Engineer: A tyrosine is the only aromatic residue at this site on an SDR family NAD(P)-dependent oxidoreductase from Nostocales, and the binder is a nanobody.

The target sequence, possibly a single domain, is: MNHTLKNKRALITGGSRGIGAAIVKRLASVGADIALTYTSSPNQANEVVQAAEALGVQALAIQTGHKSFY

The starting nanobody is: DVQLVESGGGLVNPGGSLRLSCAASGRTRTLGIQGWFRQAPGKEREFVVAILWDGRTYDAVSLEGRFTISRDNAKNTVYLQINSLRPEDTAVYYCASNRVSAPSEVRQLDFYRYWGQGTLVTVSS

This is the structural model for those sequences.
């Protein structure tokens, strides 16, 4: 795989499902480190994070739009 | 690819204080949540306190605010400050983390991917 984005960081909103997850995986496949945001389903976010890590990059998922309770 | 090592456990008197450390190594830039759990003899592992990537903290209400988490990003270390120690706080204390930040999951033991080996705190009775 060509790593044309090695040492670059990408922020992908809505990155845990659908088109966003596909973008995360594509950018990871060319070497970008990933920060993604998602609104629901931490399990889906974890799967996308693990897929990016398997492609050799670092990844972080941040839940947004979710109000924290105590 | 993240390693967590707790330290600072030991024997303490009731009413005393103790600070535990959890040093992280490896790929530590992408930790979305870091937390502390404990397991008393014969009991299940239970949530104590957590800190999110943005600095928000959550604690177990039953512990009445006696447990405080803090973080030193320069040292890749989180701390657990335990005040007003009681004999029932005797337990092995574990630090844990995940790359996913999820406020709704901070208390869920099976949400955390990375775990330390634990450090024993004994409070004399």
């Amino acid at each position: 795989m060509n790593h044309t984005l090695k040492n670059k960081r990408a922020l992908i909103t809505g990155g845990s499902r659908g088109i966003g997850a596909a973008i995360v995986k594509r950018l990871a496949s060319v070497g970008a480190d990933i920060a993604l945001t998602y609104t629901s389903s931490p399990n889906q976010a974890n799967e996308v994070v693990q897929a990016a890590e398997a492609l050799g990059v670092q990844a972080l998922a941040i839940q947004t739009g979710h109000k924290s309770f105590y | 690819d993240v390693q967590l090592v707790e330290s600072g456990g030991g024997l303490v008197n009731p009413g005393g204080s103790l600070r535990l450390s959890c040093a992280a190594s490896g790929r530590t830039r992408t930790l979305g949540i870091q937390g502390w759990f404990r397991q008393a003899p014969g009991k299940e592992r239970e949530f104590v306190v957590a800190i999110l990537w943005d600095g928000r903290t959550y604690d177990a209400v039953s512990l009445e605010g006696r447990f405080t988490i803090s973080r030193d990003n320069a040292k890749n270390t989180v701390y657990l400050q335990i005040n007003s120690l009681r004999p029932e706080d005797t337990a092995v204390y574990y630090c844990a983390s995940n790359r996913v930040s999820a406020p709704s999951e901070v208390r869920q033991l099976d949400f955390y991917r990375y775990w330390g080996q634990g450090t024993l705190v004994t409070v004399s009775s």

Numbering runs sequentially along each chain, without an antibody scheme. How do the two meet?

Analyst: The binder's CDR3 runs along the target strand at A61 to Q63, reaching that tyrosine, Y38, and the helix from P42 to E53. CDR1 and CDR2 touch the stretch from Q58 to I62. All structures and binding outcomes here are computed, and none has been measured.

Engineer: The first candidate is T to V at position 30 in CDR1, where the threonine rests against the target's Q58, A59 and L60. What happens?

Analyst: The replacement is computed to be unfavorable, and no reliable pose emerges. Valine has nearly the same shape, so the hydroxyl may matter, though the contacts show no hydrogen bond for it.

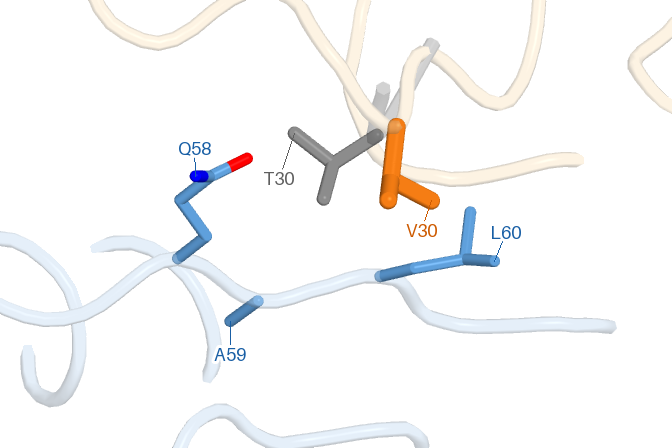
T to V at position 30 near Q58, A59 and L60, with the old side chain gray, the new one orange and target residues blue. The close-ups each come from a single predicted structure, whose polar contacts are dashed; the discussion ignores those that don't recur across predictions.

Engineer: What about W to V at position 53? That CDR2 tryptophan lies against the target's I62.

Analyst: The modelled interaction gets stronger, and this becomes the running best. Valine keeps the I62 contact, so a compact hydrophobic group probably suits this spot better than a broad ring.

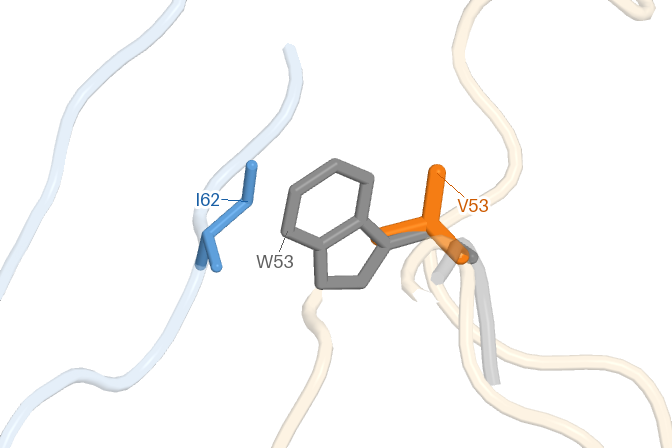
W to V at position 53, beside the target's I62.

Engineer: With V53 carried forward, consider S to A at position 101 in CDR3. The serine's backbone hydrogen-bonds to the target's Y38 and pairs with the backbone of A61 and Q63.

Analyst: That is predicted to impair binding severely, leaving the complex unsettled. Alanine can make the same backbone bonds, so the contacts don't explain the loss in this design.

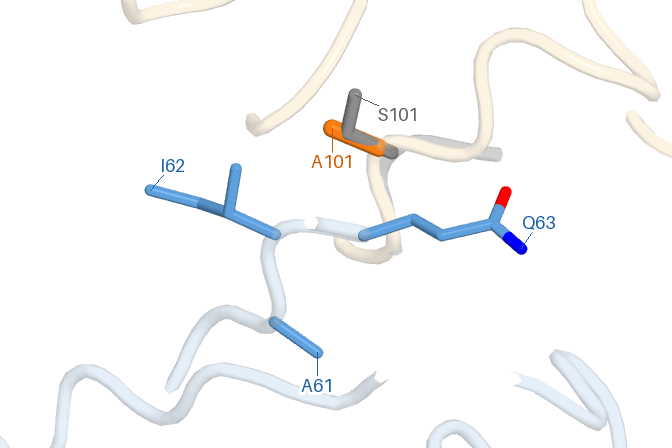
S to A at position 101, with the target's A61, I62 and Q63.

Engineer: Next door, the binder's V100 nestles among the target's Y38, A45, N46 and A61. How does V to A at position 100 fare?

Analyst: The modelled interaction gets much weaker, with no dependable placement. A methyl group is probably too small to fill the space between helix and strand.

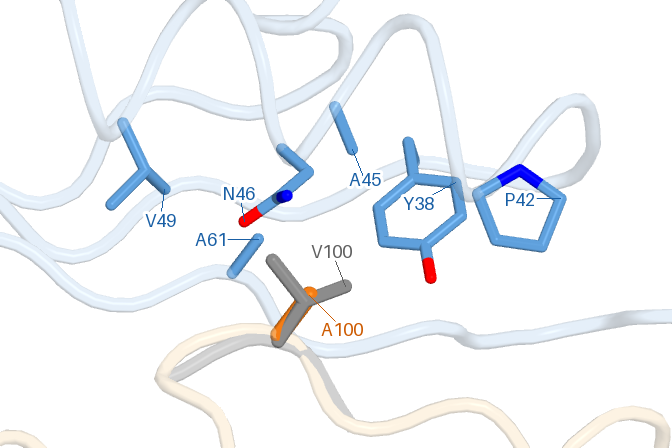
V to A at position 100, among the target's Y38, A45, N46 and A61.

Engineer: In CDR1, G32 only grazes the target's L60. What does G to R at position 32 do?

Analyst: It is computed to be strongly unfavorable, and the binding geometry becomes uncertain. A long, charged side chain is likely hard to accommodate against leucine.

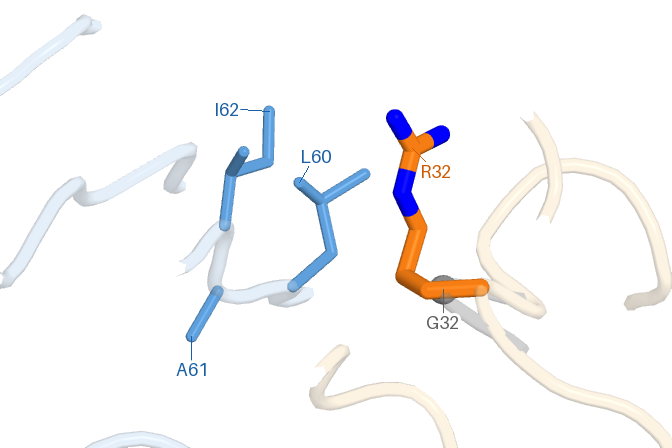
G to R at position 32, near the target's L60, A61 and I62.

Engineer: And G to D at position 32, from the same faint contact with L60?

Analyst: This too is predicted to impair binding greatly, without a trustworthy pose. Both charges fare badly, which suggests a cost for burying charge or bulk here.

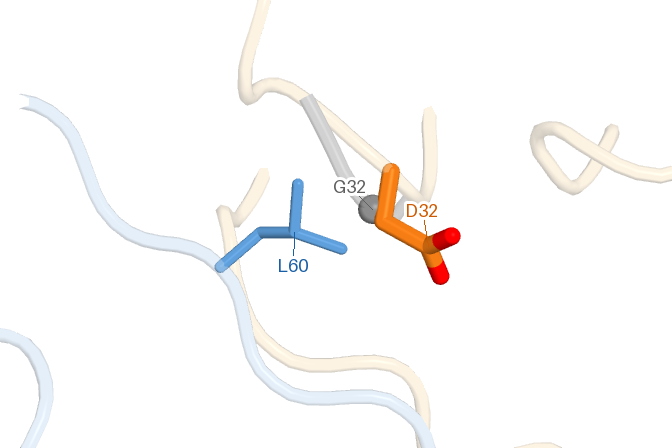
G to D at position 32, beside the target's L60.

Engineer: Take V to L at position 100, replacing the valine that touches Y38, A45, N46 and A61.

Analyst: Predicted binding is essentially unchanged, so valine stays. Leucine keeps only N46, and the binder's A102 leaves P42. Meanwhile its T30 loses A59 and L60, while T28 and R29 gain contacts with the target's Q58, N7 and R9. Those gains may offset the losses.

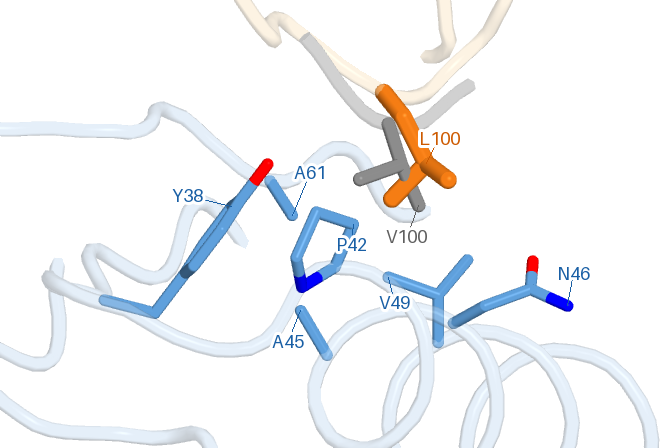
V to L at position 100, among the target's Y38, A45, N46 and A61.

Engineer: How about V to M at position 53, where valine sits against the target's I62?

Analyst: The modelled interaction gets weaker. Methionine touches L60 instead of I62, and the binder's T30 loses Q58. A short, branched side chain seems to hold I62 better than a long, flexible one.

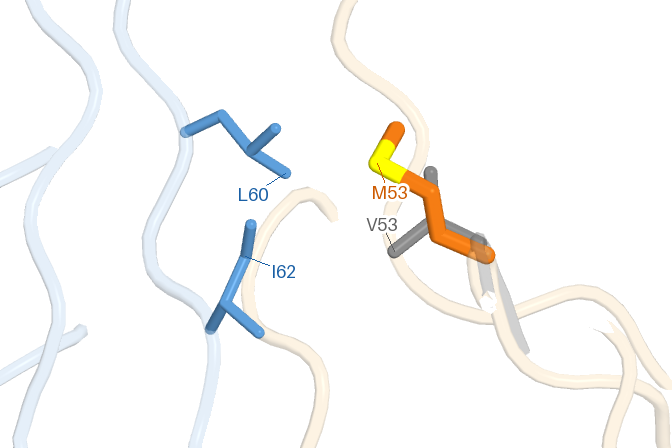
V to M at position 53, with the target's L60 and I62.

Engineer: The CDR3 residue A102 leans on the target's P42. What comes of A to F at position 102?

Analyst: It is computed to be highly unfavorable, and no convincing complex forms. Aromatic rings often stack well on proline, but this spot may lack room.

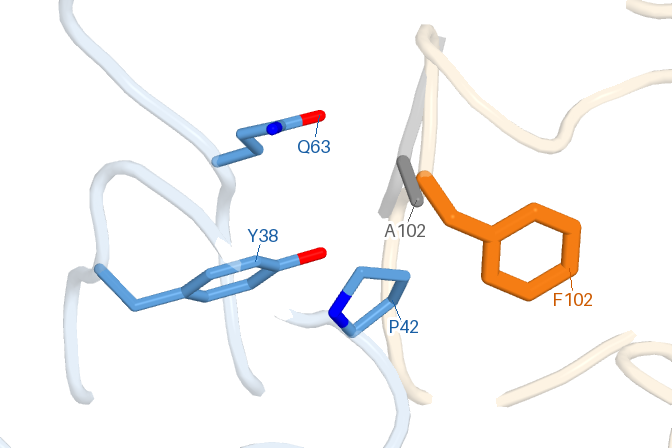
A to F at position 102, near the target's Y38, P42 and Q63.

Engineer: Another candidate is S to R at position 101, where the backbone bonds to Y38, A61 and Q63.

Analyst: The modelled interaction gets far weaker, and the pose is unresolved. Paired backbones lie close together, so arginine plausibly crowds the target strand.

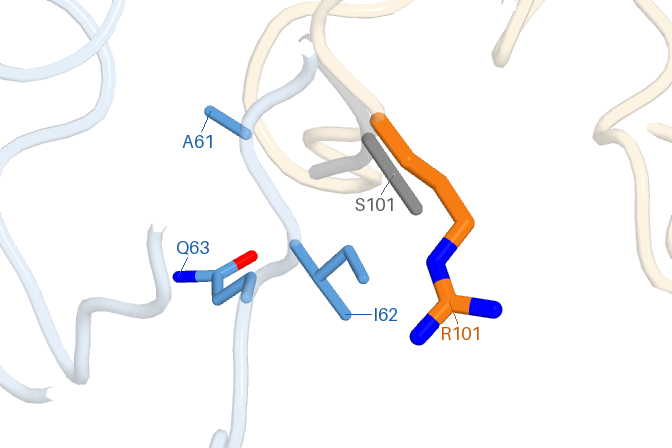
S to R at position 101, with the target's A61, I62 and Q63.

Engineer: What about A to Y at position 102, replacing the alanine against P42?

Analyst: Tyrosine is predicted to impair binding sharply, again with no clear placement. Rings with and without a hydroxyl behave alike, pointing to size as the problem.

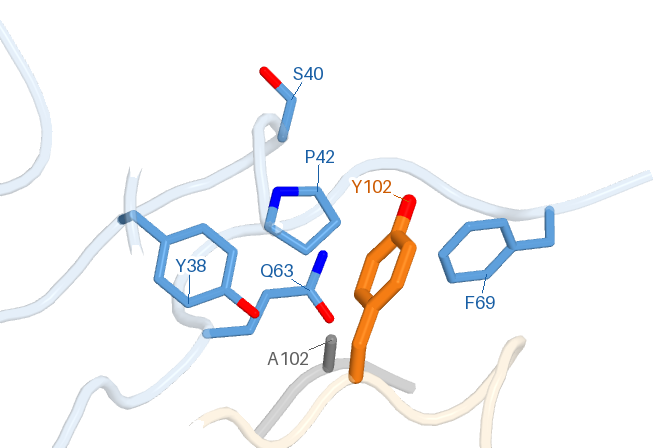
A to Y at position 102, near the target's Y38, P42 and Q63.

Engineer: And S to P at position 101, amid those backbone bonds to Y38, A61 and Q63?

Analyst: Proline is computed to be very unfavorable and yields no credible pose. It has no backbone NH to donate and restricts the chain, which probably disrupts the pairing.

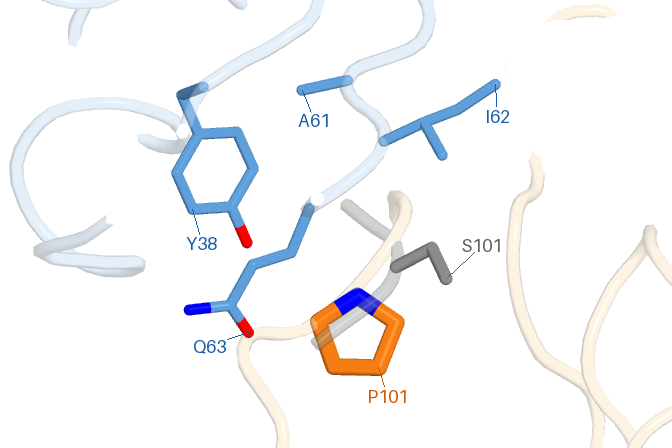
S to P at position 101, laid onto the earlier design's pose beside the target's Y38, A61, I62 and Q63.

Engineer: What does S to Y at position 101 do to the same backbone-bonded serine?

Analyst: The modelled interaction gets much weaker, and the binder finds no firm position. Tyrosine retains a hydroxyl, but on a ring that is likely too large.

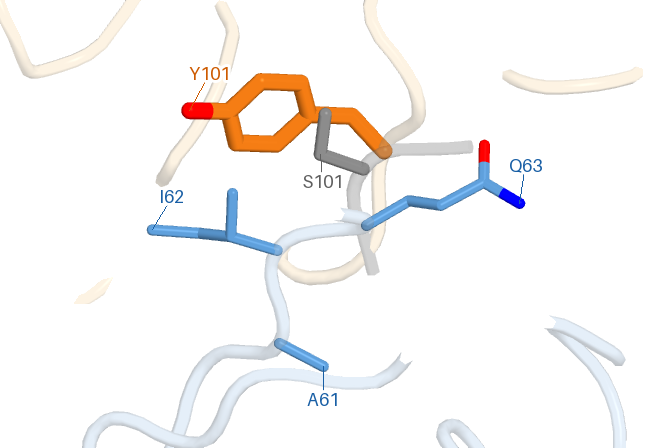
S to Y at position 101, with the target's A61, I62 and Q63.

Engineer: Back in CDR1, consider T to R at position 30, replacing the threonine against Q58, A59 and L60.

Analyst: That is predicted to impair binding, and the arrangement is uncertain. With valine also worse, this position may prefer something both small and polar.

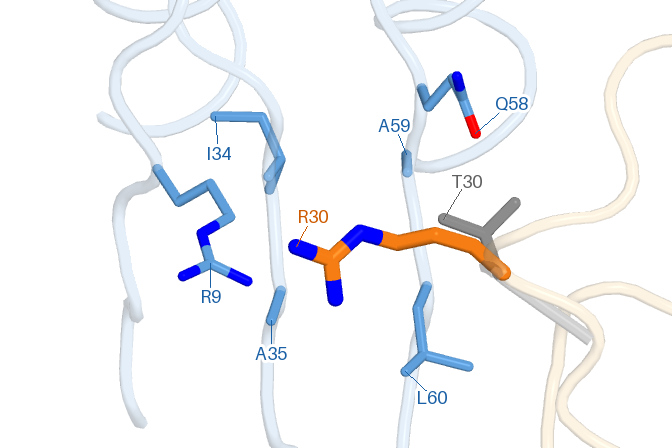
T to R at position 30, near the target's R9, Q58, A59 and L60.

Engineer: How does S to L at position 101 fare, given serine's backbone bonds to Y38, A61 and Q63?

Analyst: It is computed to be markedly unfavorable, with no reliable structure. Leucine is uncharged, so bulk alone may be enough to disturb the pairing.

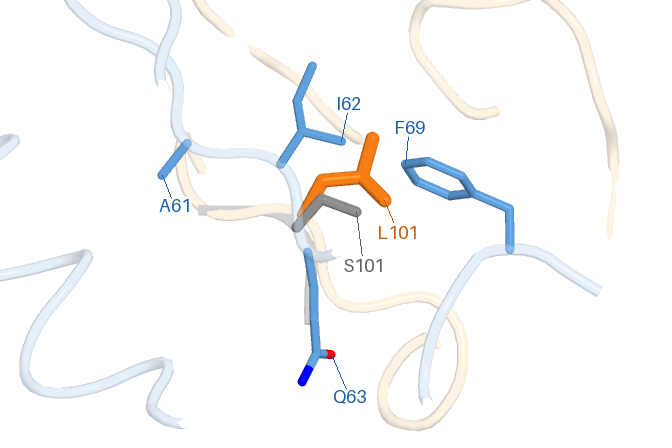
S to L at position 101, with the target's A61, I62, Q63 and F69.

Engineer: What about G to A at position 32, where glycine just brushes L60?

Analyst: The modelled interaction gets much stronger, making this the running best. Alanine now packs against L60. The binder's T28 gains a backbone hydrogen bond to Q58, while its R29 bonds to the backbone of N7 and rests on R9. In exchange, T30 gives up the target's A59 and L60, and E105 leaves P42. The methyl probably fills a small gap and steadies CDR1, where arginine and aspartate were too large or polar.

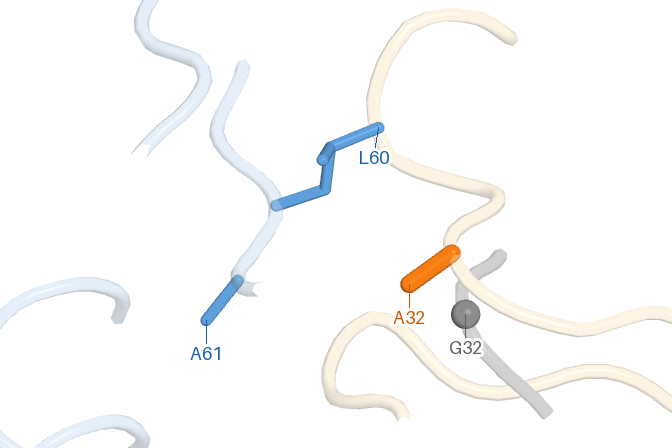
G to A at position 32, beside the target's L60 and A61.

Engineer: With V53 and A32 in place, take Q to D at position 108, a CDR3 residue with no persistent target contact.

Analyst: The replacement is computed to be about neutral and isn't kept. Aspartate makes no lasting contact either, which likely explains the indifference.

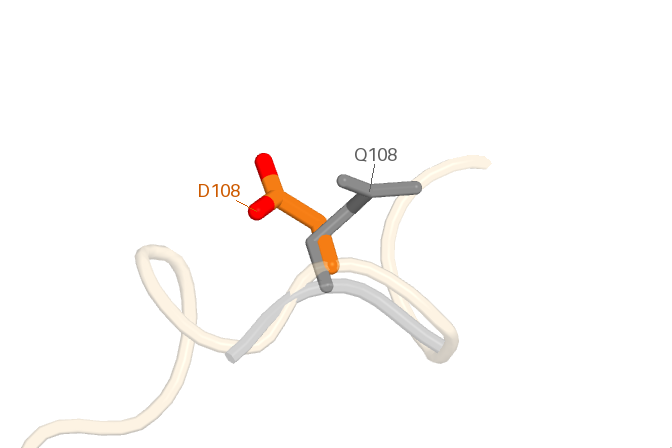
Q to D at position 108, with no target residue close enough to be drawn.

Engineer: What does S to A at position 101 do in this design? Serine still bonds through its backbone to Y38, A61 and Q63.

Analyst: Here it is predicted to improve binding, and it joins the running best. Alanine keeps those bonds and packs on the target's I62, as the binder's L52 and D54 now also do. The same replacement was severely unfavorable before A32 arrived. Perhaps a better-anchored CDR1 holds the pose, letting the less polar side chain settle against I62.

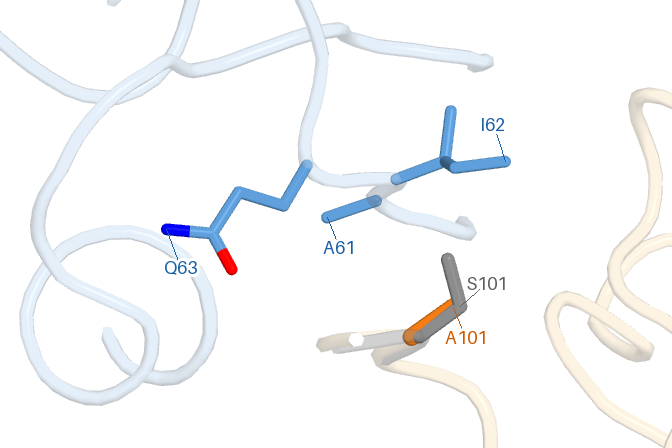
S to A at position 101 in the design carrying A32, with the target's A61, I62 and Q63.

Engineer: And R to H at position 29? This CDR1 arginine forms a salt bridge with the target's D33, hydrogen-bonds to N7's backbone and, through its own backbone, to Q58. It packs on D33, Q58 and the like-charged R9.

Analyst: The modelled interaction gets weaker, so arginine stays. Histidine touches R9 and Q58, bonds to both through its backbone and hydrogen-bonds to D33. However, the salt bridge and N7 bond disappear, as does the bond from the binder's R99 to N46. Arginine's reach and charge seem to outweigh any repulsion from R9.

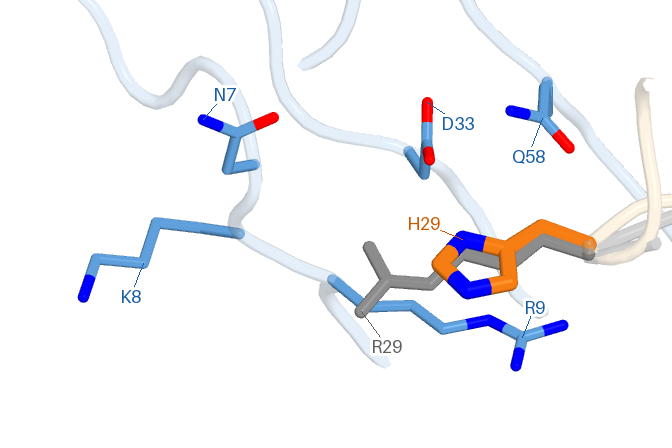
R to H at position 29, among the target's N7, R9, D33 and Q58.

Engineer: Which design is best overall?

Analyst: It combines W to V at position 53, G to A at position 32 and S to A at position 101. Its interface is confidently modelled, and its predicted binding is far better than the start's.

Its sequence is: DVQLVESGGGLVNPGGSLRLSCAASGRTRTLAIQGWFRQAPGKEREFVVAILVDGRTYDAVSLEGRFTISRDNAKNTVYLQINSLRPEDTAVYYCASNRVAAPSEVRQLDFYRYWGQGTLVTVSS

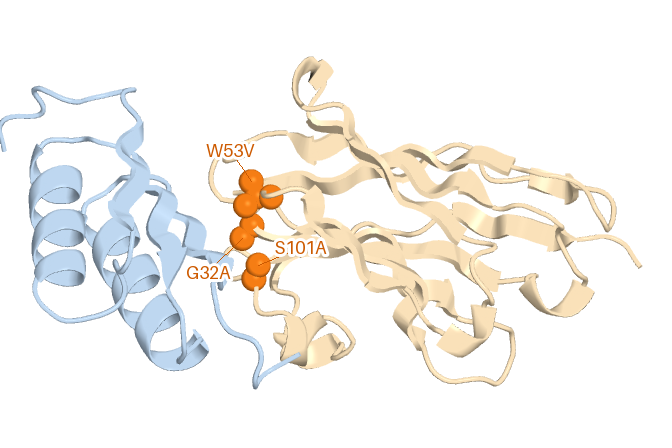
The final complex, with the target pale blue, the binder pale orange and side chains that differ from the start as orange spheres.

Engineer: What does this target want from a binder?

Analyst: The predictions favor CDR3 pairing its backbone with the target's A61 and Q63, through binder positions 99 and 101. R99 also forms a salt bridge with E53, though no candidate tests it. Position 100 prefers valine or leucine by N46, and position 102 a small residue against P42. Position 101 needs to stay small, with alanine favored only once A32 is present.

The target's L60 and I62 suit compact hydrophobic partners, alanine at binder position 32 and valine at 53. CDR1 does best with threonine at 30 and with arginine at 29 reaching the target's D33. The predictions argue against charge at 32, methionine or tryptophan at 53, alanine at 100, bulk or proline at 101, and aromatic rings at 102.